# Editing a minibinder against ribosomal RNA small subunit methyltransferase I

The target was ribosomal RNA small subunit methyltransferase I from Syntrophobacteraceae.

Target sequence: MVSYHDHNARQRGEQLLEKLASGRSIALVTDAGTPGISDPGKLLIEAALQKGIEPVAIPGPTALIAALVVSGLPPQPFVFLGFPPARGAERRRFFEKYARMTLTLVLYESPKRLEKTLLDILGTWGERRIAVARELTKMHEEIFRGSIAEAVSHFTGEVRGELTLVVEGAGPAMGVDFKSGPDTETPGPGPEGFGQDTSDWRDELKSMLTGGLSSKEAASAIARRFDLPRRVVYQAALAMKKE

Starting binder sequence: MSEEEFTEEEIEEVIREALRRREEARRRGLEEAVVHYRLRSGDVEAAILVRGRKVTALARRLSTDAEIIVKLFPDGRVKIRNYDDDSERVRRLR

In silico complex, binder last:
């Protein structure tokens, strides 16, 4: 078994390609699901294709799909982001780049970095529904479902095994999915997470209800747009319907 | 002390801001709040999560990527985890 990663990829890749060109078969194995998704495996596959060598995929268990299926979040379409950067400033910029993605997002993470990553996601993407899946094997499987803030409280540094994070996409662009209504205030992306002026949102809420949106649909749209707790807006929507 | 380490003054600033935000959330009746804060130097930022009486802050030095997590517990303990040397210490609020 030969180690293969980014900083030795040229040297190791040339050795492996020489063996392939001589007629040897090489198996690429990774703990993080399907080989070839990570940067080192991608480089080898690209080089093999350039030399006319046909890679063969061997299907196996995929942690991201398993986590997605049991997450309770929309399983398709989704975006797989892999491991976020280890360096804190680079990691924050990475998350900021995807802050407006409306599709379900899937990440891999290590136990050591989980708490920092959850806090960075919370600080860049805001509060979202999240599932955190650990060791999705046949024998031992653990999945947490809740808010990101709840996940921070739940995972206190004694986690073992690689993790898959399934995170809700931004905003109500995916429709009004209230499988379990949020009970917590969702912070905005700005530096001050406490409430905003709410006077205009009531007029827009009334307009949406008059236009035929359900109370649930209108409340979700307004809560996201004006950075308000959904339950507050929903109660207002119910009150407006009685008028 | 190296530029990569968090000074005791920086850690105390994070703790003071965490306490301030906890009291602010309590006064507003908020069960949860997330605040981004920049220390006086401008080179350190913190994301501060208040949930009930517990506060968790991730502080990061922008110039070096040094990171610590500071936790305030309801019982008055303060836990500080330093990711530069993988160390952890616990103290009590005064």
């Amino acid at each position: 078994m030969v180690s293969y990663h980014d900083h030795n990829a040229r040297q190791r890749g040339e050795q492996l390609l020489e063996k392939l060109a001589s007629g040897r078969s090489i198996a690429l194995v990774t703990d993080a699901g399907t080989p070839g998704i990570s940067d080192p495996g991608k480089l080898l596959i690209e080089a093999a294709l350039q030399k006319g060598i046909e890679p063969v995929a061997i299907p196996g268990p995929t942690a991201l799909i398993a986590a997605l299926v049991v997450s309770g979040l929309p399983p398709q379409p989704f975006v797989f982001l892999g491991f976020p950067p280890a360096r804190g400033a680079e990691r924050r910029r990475f998350f900021e780049k995807y802050a407006r993605m409306t599709l379900t997002l899937v990440l891999y993470e290590s136990p050591k970095r989980l708490e920092k990553t959850l806090l960075d996601i919370l600080g860049t993407w805001g509060e979202r529904r999240i599932a955190v899946a650990r060791e999705l094997t046949k024998m031992h499987e653990e999945i947490f479902r809740g808010s990101i803030a709840e996940a921070v409280s739940h995972f206190t540094g004694e986690v073992r095994g690689e993790l898959t994070l399934v995170v809700e996409g931004a905003g109500p662009a995916m429709g009004v999915d209230f499988k379990s209504g949020p009970d917590t205030e969702t912070p905005g992306p700005g530096p001050e997470g406490f409430g905003q002026d709410t006077s205009d949102w009531r007029d827009e809420l009334k307009s949406m209800l008059t236009g035929g949106l359900s109370s649930k649909e209108a409340a979700s749209a307004i809560a996201r747009r004006f950075d308000l707790p959904r339950r507050v807006v929903y109660q207002a929507a119910l009150a407006m319907k009685k008028e | 002390m190296s530029e990569e380490e968090f000074t005791e003054e920086e850690i105390e600033e994070v703790i003071r801001e965490a306490l301030r935000r906890r009291e602010e959330a309590r006064r507003r009746g908020l069960e949860e709040a997330v605040v981004h804060y920049r220390l006086r130097s401008g080179d350190v930022e913190a994301a501060i999560l208040v949930r009930g009486r517990k506060v968790t802050a991730l502080a990061r030095r922008l110039s070096t990527d040094a990171e610590i997590i500071v936790k305030l517990f309801p019982d008055g303990r303060v836990k500080i985890r330093n990711y530069d040397d993988d160390s952890e210490r616990v103290r009590r609020l005064r």

All structures and outcomes described here were predicted by computation, and none was measured in the laboratory.

1. The starting binder, serving as the reference, received tyrosine in place of Arg51 and isoleucine in place of Glu67. Arg51 had rested against the target's Ala149 and Glu150 and hydrogen-bonded to Ser153, while Glu67 had formed salt bridges with the target's Arg91 and Lys116. Predicted affinity fell sharply, and the variant could not be placed reliably on the target. Isoleucine cannot pair with basic side chains and tyrosine lacks arginine's charge and flexibility, so either edit may have been costly.

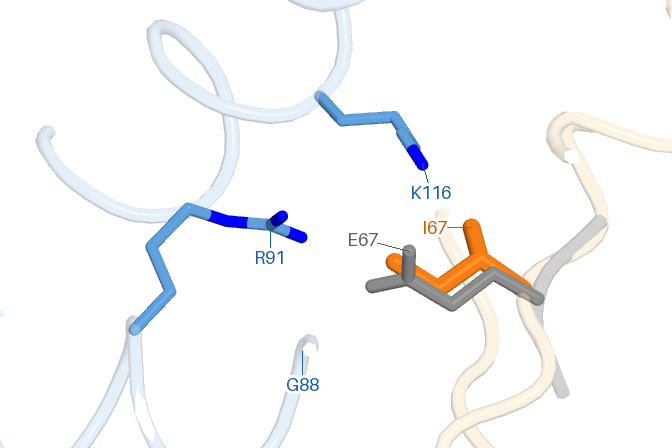
Isoleucine in place of binder Glu67, with the old side chain gray, the new one orange, and the target's Gly88, Arg91 and Lys116 blue. Throughout, dashed lines are the polar contacts of just the one model drawn; some don't hold up in repeat predictions, and the text doesn't count them.

2. This trial put valine in place of Glu45 and phenylalanine in place of Tyr83. The binder's glutamate had paired with the target's Arg92, and its tyrosine had leaned on the target's Lys116. Predicted affinity fell. No dependable binding arrangement emerged, so the lost salt bridge was only a plausible cause, as was the missing tyrosine hydroxyl.

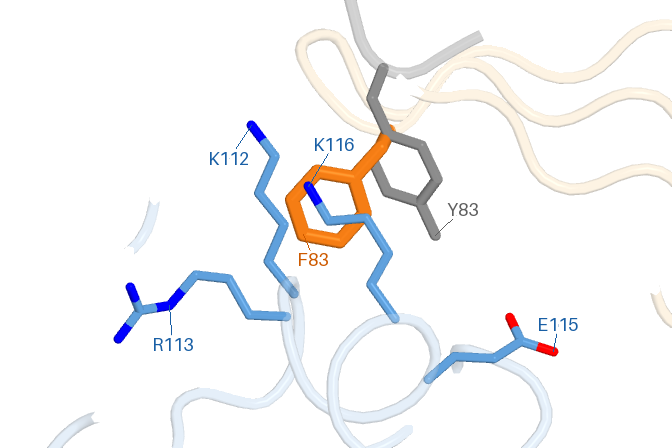
Phenylalanine in place of binder Tyr83, with the target's Lys112, Arg113, Glu115 and Lys116.

3. The binder next took histidine in place of Arg51 and glutamine in place of Glu67, changing the residues that had bonded to the target's Ser153 and to its Arg91 and Lys116, respectively. The result was a fall in predicted affinity, with the binder's position left uncertain. Glutamine keeps roughly the shape of glutamate without the charge, which hinted that the charge mattered, although the shorter reach of histidine could also have been responsible.

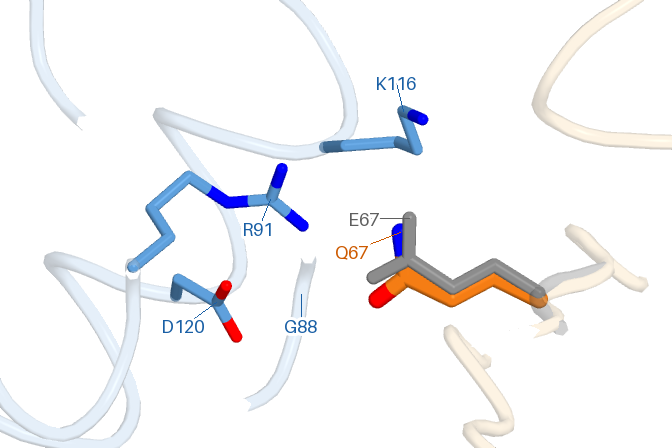
Glutamine in place of binder Glu67, with the target's Gly88, Arg91, Lys116 and Asp120.

4. Histidine in place of Arg60 was combined with glutamine in place of Ile69. The binder's Arg60 had made a salt bridge to the target's Asp120, despite lying near the target's Arg91 and Arg92. Its Ile69 had sat against the target's Glu115 and Leu119. Predicted affinity dropped steeply, and the modelled complex was too uncertain to interpret. A short, mostly neutral histidine would probably lose the salt bridge, and glutamine would put a polar amide against a leucine.

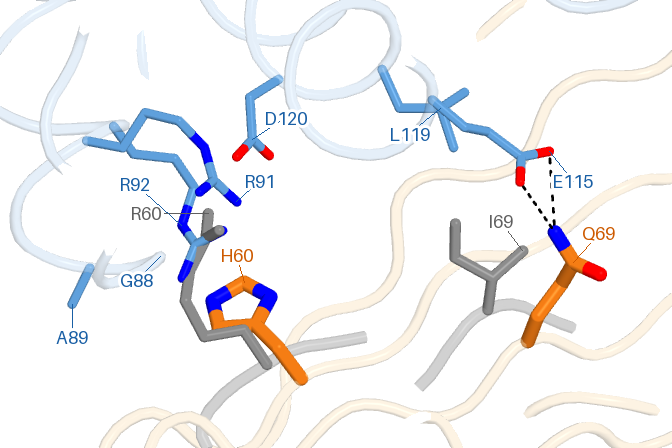
Histidine in place of binder Arg60 and glutamine in place of Ile69, with target residues including Arg91, Arg92, Glu115, Leu119 and Asp120.

5. The edits here were isoleucine in place of Leu30 and serine in place of Glu32. Leu30, in a binder loop, had no consistent target contact, while the binder's Glu32 lay near the like-charged target residue Glu127. Predicted affinity was essentially unchanged. The binder shifted, and its Ser32 just grazed the target's Glu127 and Ala149. Removing a likely repulsion was apparently not enough in this pairing, and neither edit was kept.

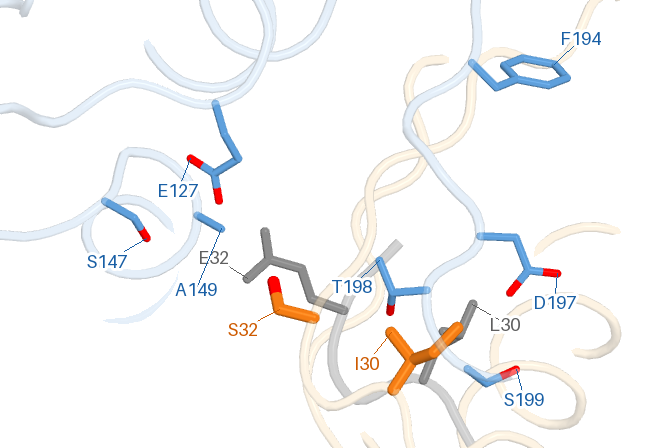
Serine in place of binder Glu32 and isoleucine in place of Leu30, with target residues including Glu127, Ala149 and Phe194.

6. The binder was given phenylalanine in place of Arg60, the partner of the target's Asp120, and threonine in place of Ile69, which had touched the target's Glu115 and Leu119. A large fall in predicted affinity followed, with no trustworthy placement. Phenylalanine offers an aspartate no charge, and threonine offers less nonpolar surface than isoleucine. As in trial 4, the two possible losses could not be separated.

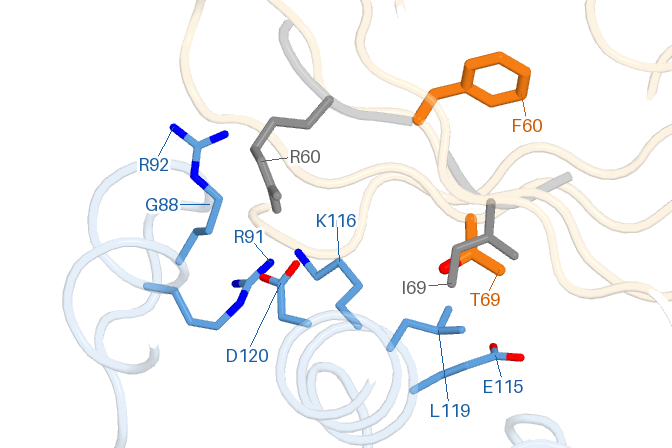
Phenylalanine in place of binder Arg60 and threonine in place of Ile69, with target residues including Arg92, Glu115, Leu119 and Asp120.

7. Valine in place of Leu30 came with aspartate in place of Glu67. Of these binder residues, only Glu67 had steadily engaged the target, through the target's Arg91 and Lys116. Predicted affinity fell far below that of the reference, and no new contacts could be assigned. Aspartate keeps the charge but is one methylene shorter, which suggested that reach mattered at position 67, though an effect of valine on the loop could not be excluded.

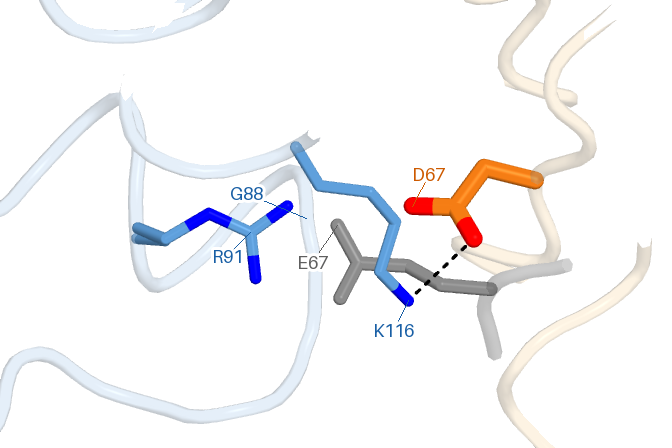
Aspartate in place of binder Glu67, with the target's Gly88, Arg91 and Lys116.

8. This trial introduced methionine in place of Glu32, which lay near the target's Glu127, and tyrosine in place of Leu62, a binder loop residue without a lasting target contact. Predicted affinity fell heavily, and the binder found no well-defined position. Methionine may have been a poor neighbour for a carboxylate, but the earlier contacts did not explain so large a loss.

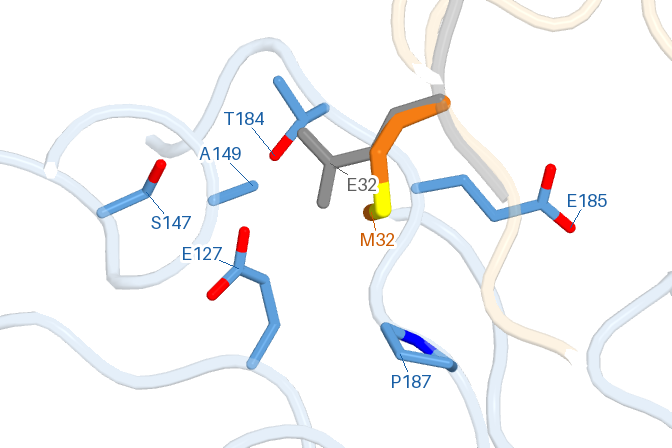
Methionine in place of binder Glu32, with target residues including Glu127, Ser147 and Ala149.

9. A binder loop received aspartate in place of Leu39 and proline in place of Arg40. Neither old residue had touched the target consistently. Predicted affinity rose, and this variant became the reference. The new residues made no steady contact either, but the binder shifted and its Asp65 gained a hydrogen bond to the backbone of the target's Gly88. The benefit was probably indirect: proline restricts the backbone and aspartate often suits turns, so either could have changed how the loop held the neighbouring strands.

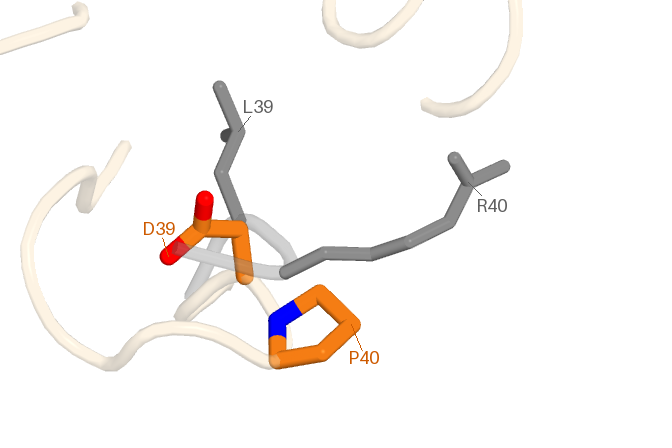
Aspartate in place of binder Leu39 and proline in place of Arg40, with no target residue near enough to be drawn.

10. Tryptophan in place of Asp65 was paired with lysine in place of Ile69. The binder's Asp65 had lain against the target's Arg87 and hydrogen-bonded to the backbone of Gly88 and Ala89, while its Ile69 had covered the target's Glu115 and Leu119. The fall in predicted affinity was large, and no reliable complex was obtained. A bulky indole cannot accept backbone hydrogen bonds as a carboxylate does, and lysine would bring a charge beside the target's leucine, so both edits were suspect.

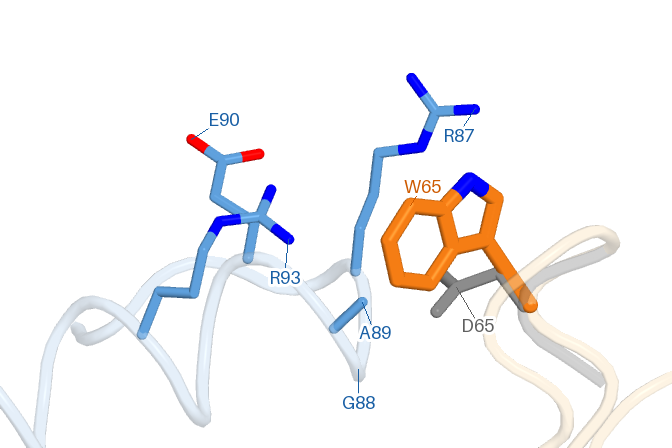
Tryptophan in place of binder Asp65, with target residues including Arg87, Gly88 and Ala89.

11. Serine in place of Glu32 was tried again, now with threonine in place of Ala47. In the reference, the binder's Glu32 touched the target's Ala149 and remained near Glu127, while its Ala47 only brushed the target's Leu119 and Gly123. Predicted affinity rose sharply, and both edits were carried into the new reference. Both new side chains made only light contact, but the binder resettled, gaining packing from its Glu67 and Ile69 against the target's Lys116. Relief of charge repulsion and threonine's preference for strands may both have helped. Serine had brought no gain in trial 5, with a different companion edit and the original loop, so it could not take the credit alone.

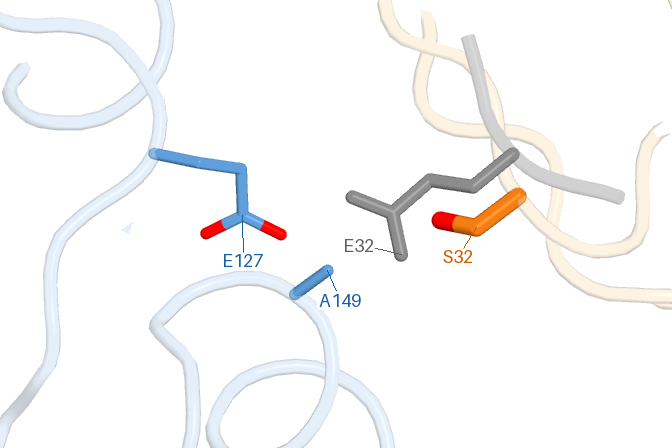
Serine in place of binder Glu32, with the target's Glu127 and Ala149.

12. The binder then took valine in place of Ala33, which had grazed the target's Phe194, and phenylalanine in place of Arg60, which had touched the target's Gly88 and paired with Asp120. Predicted affinity dropped a long way, leaving the binding arrangement unresolved. Each replacement of the binder's Arg60 had accompanied a large fall. That pointed to its salt bridge being worth the nearby positive charges, although Arg60 was never edited alone.

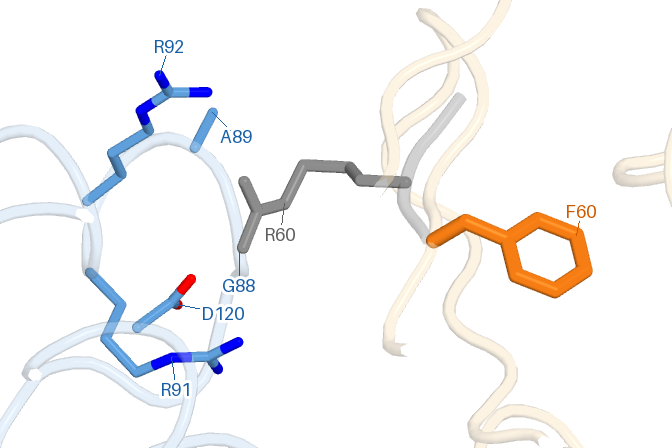
Phenylalanine in place of binder Arg60, with target residues including Gly88, Arg91, Arg92 and Asp120.

13. Methionine went in place of both Ser32 and His36 of the binder. These had made only glancing contacts, with the target's Ala149 and Arg92 respectively. Predicted affinity fell steeply, and the variant's contacts could not be determined. Methionine at position 32 had also featured in the fall in trial 8. A nonpolar side chain probably had little to offer near the target's Glu127, and the same may have held near its Arg92.

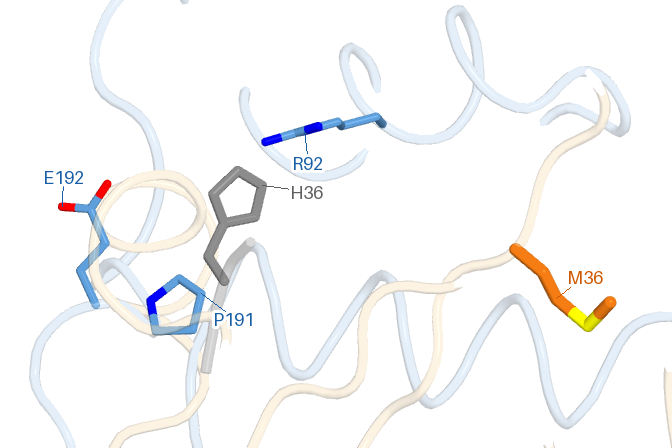
Methionine in place of binder His36, with the target's Arg92, Pro191 and Glu192.

14. The same binder positions, lightly touching the target's Ala149 and Arg92, received glutamine in place of Ser32 and asparagine in place of His36. Predicted affinity rose, making this variant the reference. Gln32 hydrogen-bonded to the target's Glu127. The binder's Asn36 settled against the target's Gly123 and hydrogen-bonded to its backbone and to the target's Arg92. As the binder shifted, that arginine gained a hydrogen bond with binder Thr47 and lost its salt bridge with binder Glu45. Neutral amides can both donate and accept hydrogen bonds, which probably suited this surface of mixed charge, though the share of each edit was unknown.

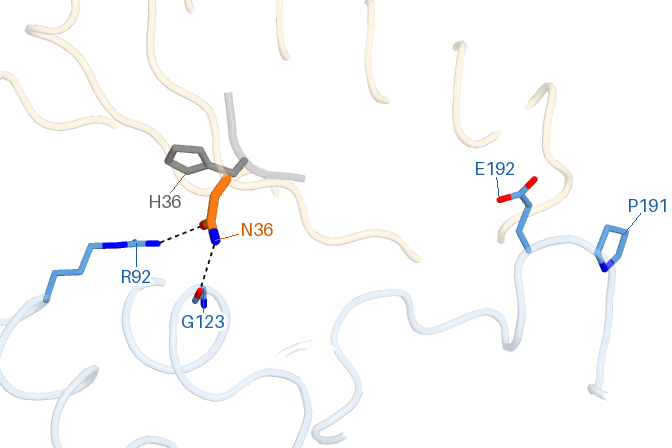
Asparagine in place of binder His36, with the target's Arg92, Gly123, Pro191 and Glu192.

15. This trial put leucine in place of Lys54 and aspartate in place of Leu58. The binder's Lys54 had scarcely reached the target's Thr156, whereas its Leu58 had rested on the target's Lys116 and Leu119. Predicted affinity suffered a large fall, with no credible placement. The likelier cause was the aspartate, which would remove nonpolar packing and bring a negative charge near the target's Asp120, but the trial did not isolate it.

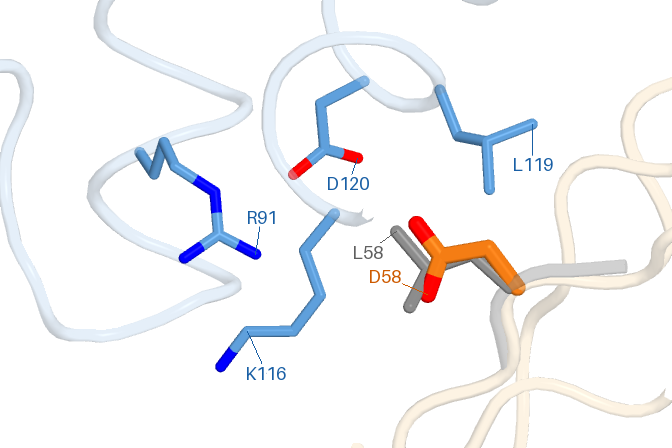
Aspartate in place of binder Leu58, with the target's Arg91, Lys116, Leu119 and Asp120.

16. Lysine in place of Leu30 was combined with histidine in place of Lys54. The binder's Leu30 had no regular partner on the target, and its Lys54 only skimmed the target's Thr156. Predicted affinity stayed about level, and the reference was retained. The binder shifted, but neither new residue made a steady contact, which suggested that both positions were peripheral.

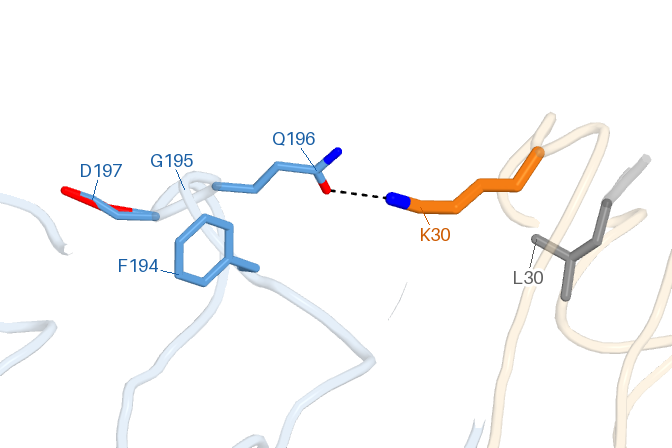
Lysine in place of binder Leu30, with the target's Phe194, Gly195, Gln196 and Asp197.

The best design overall came from trial 14. It differed from the start by Asp39 and Pro40 from trial 9, Thr47 from trial 11, and Gln32 and Asn36 from trial 14. Its predicted affinity was far above that of the starting binder, and its interface was modelled with confidence.

Final binder sequence: MSEEEFTEEEIEEVIREALRRREEARRRGLEQAVVNYRDPSGDVEATILVRGRKVTALARRLSTDAEIIVKLFPDGRVKIRNYDDDSERVRRLR

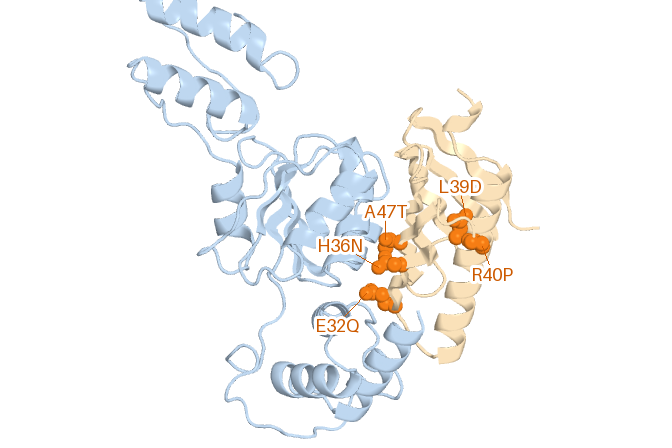
The whole final complex, with the target pale blue, the binder pale orange, and side chains that differ from the start as orange spheres.

Taken together, the predictions favored a binder sheet that laid nonpolar side chains against the target's helices. The binder's Leu58 and Ile69, along with Thr56, covered the target's Leu119, while the binder's Val34 and Leu49 met the target's Leu122. Around these, the preference was for charged side chains of suitable reach: arginine at binder position 60 for the target's Asp120, glutamate at 67 for the target's Arg91 and Lys116, aspartate at 65 for the target's Gly88 and Ala89 backbone, and arginine at 51 for the target's Ser153. The binder's Arg28 and Lys71 added salt bridges to the target's Glu192 and Glu115, although, like binder positions 34, 49 and 56, they were never varied.

The predictions also favored neutral hydrogen-bonding side chains at binder positions 32, 36 and 47, facing the target's Glu127, Arg92 and Gly123, together with aspartate and proline in the loop at 39 and 40. They argued against methionine at 32 or 36, polar or charged residues at 58 and 69, a shortened or uncharged side chain at 67, a bulky ring at 65, and loss of the arginine at 51 or 60. Because every trial carried two edits, each of these single-position preferences remained an inference.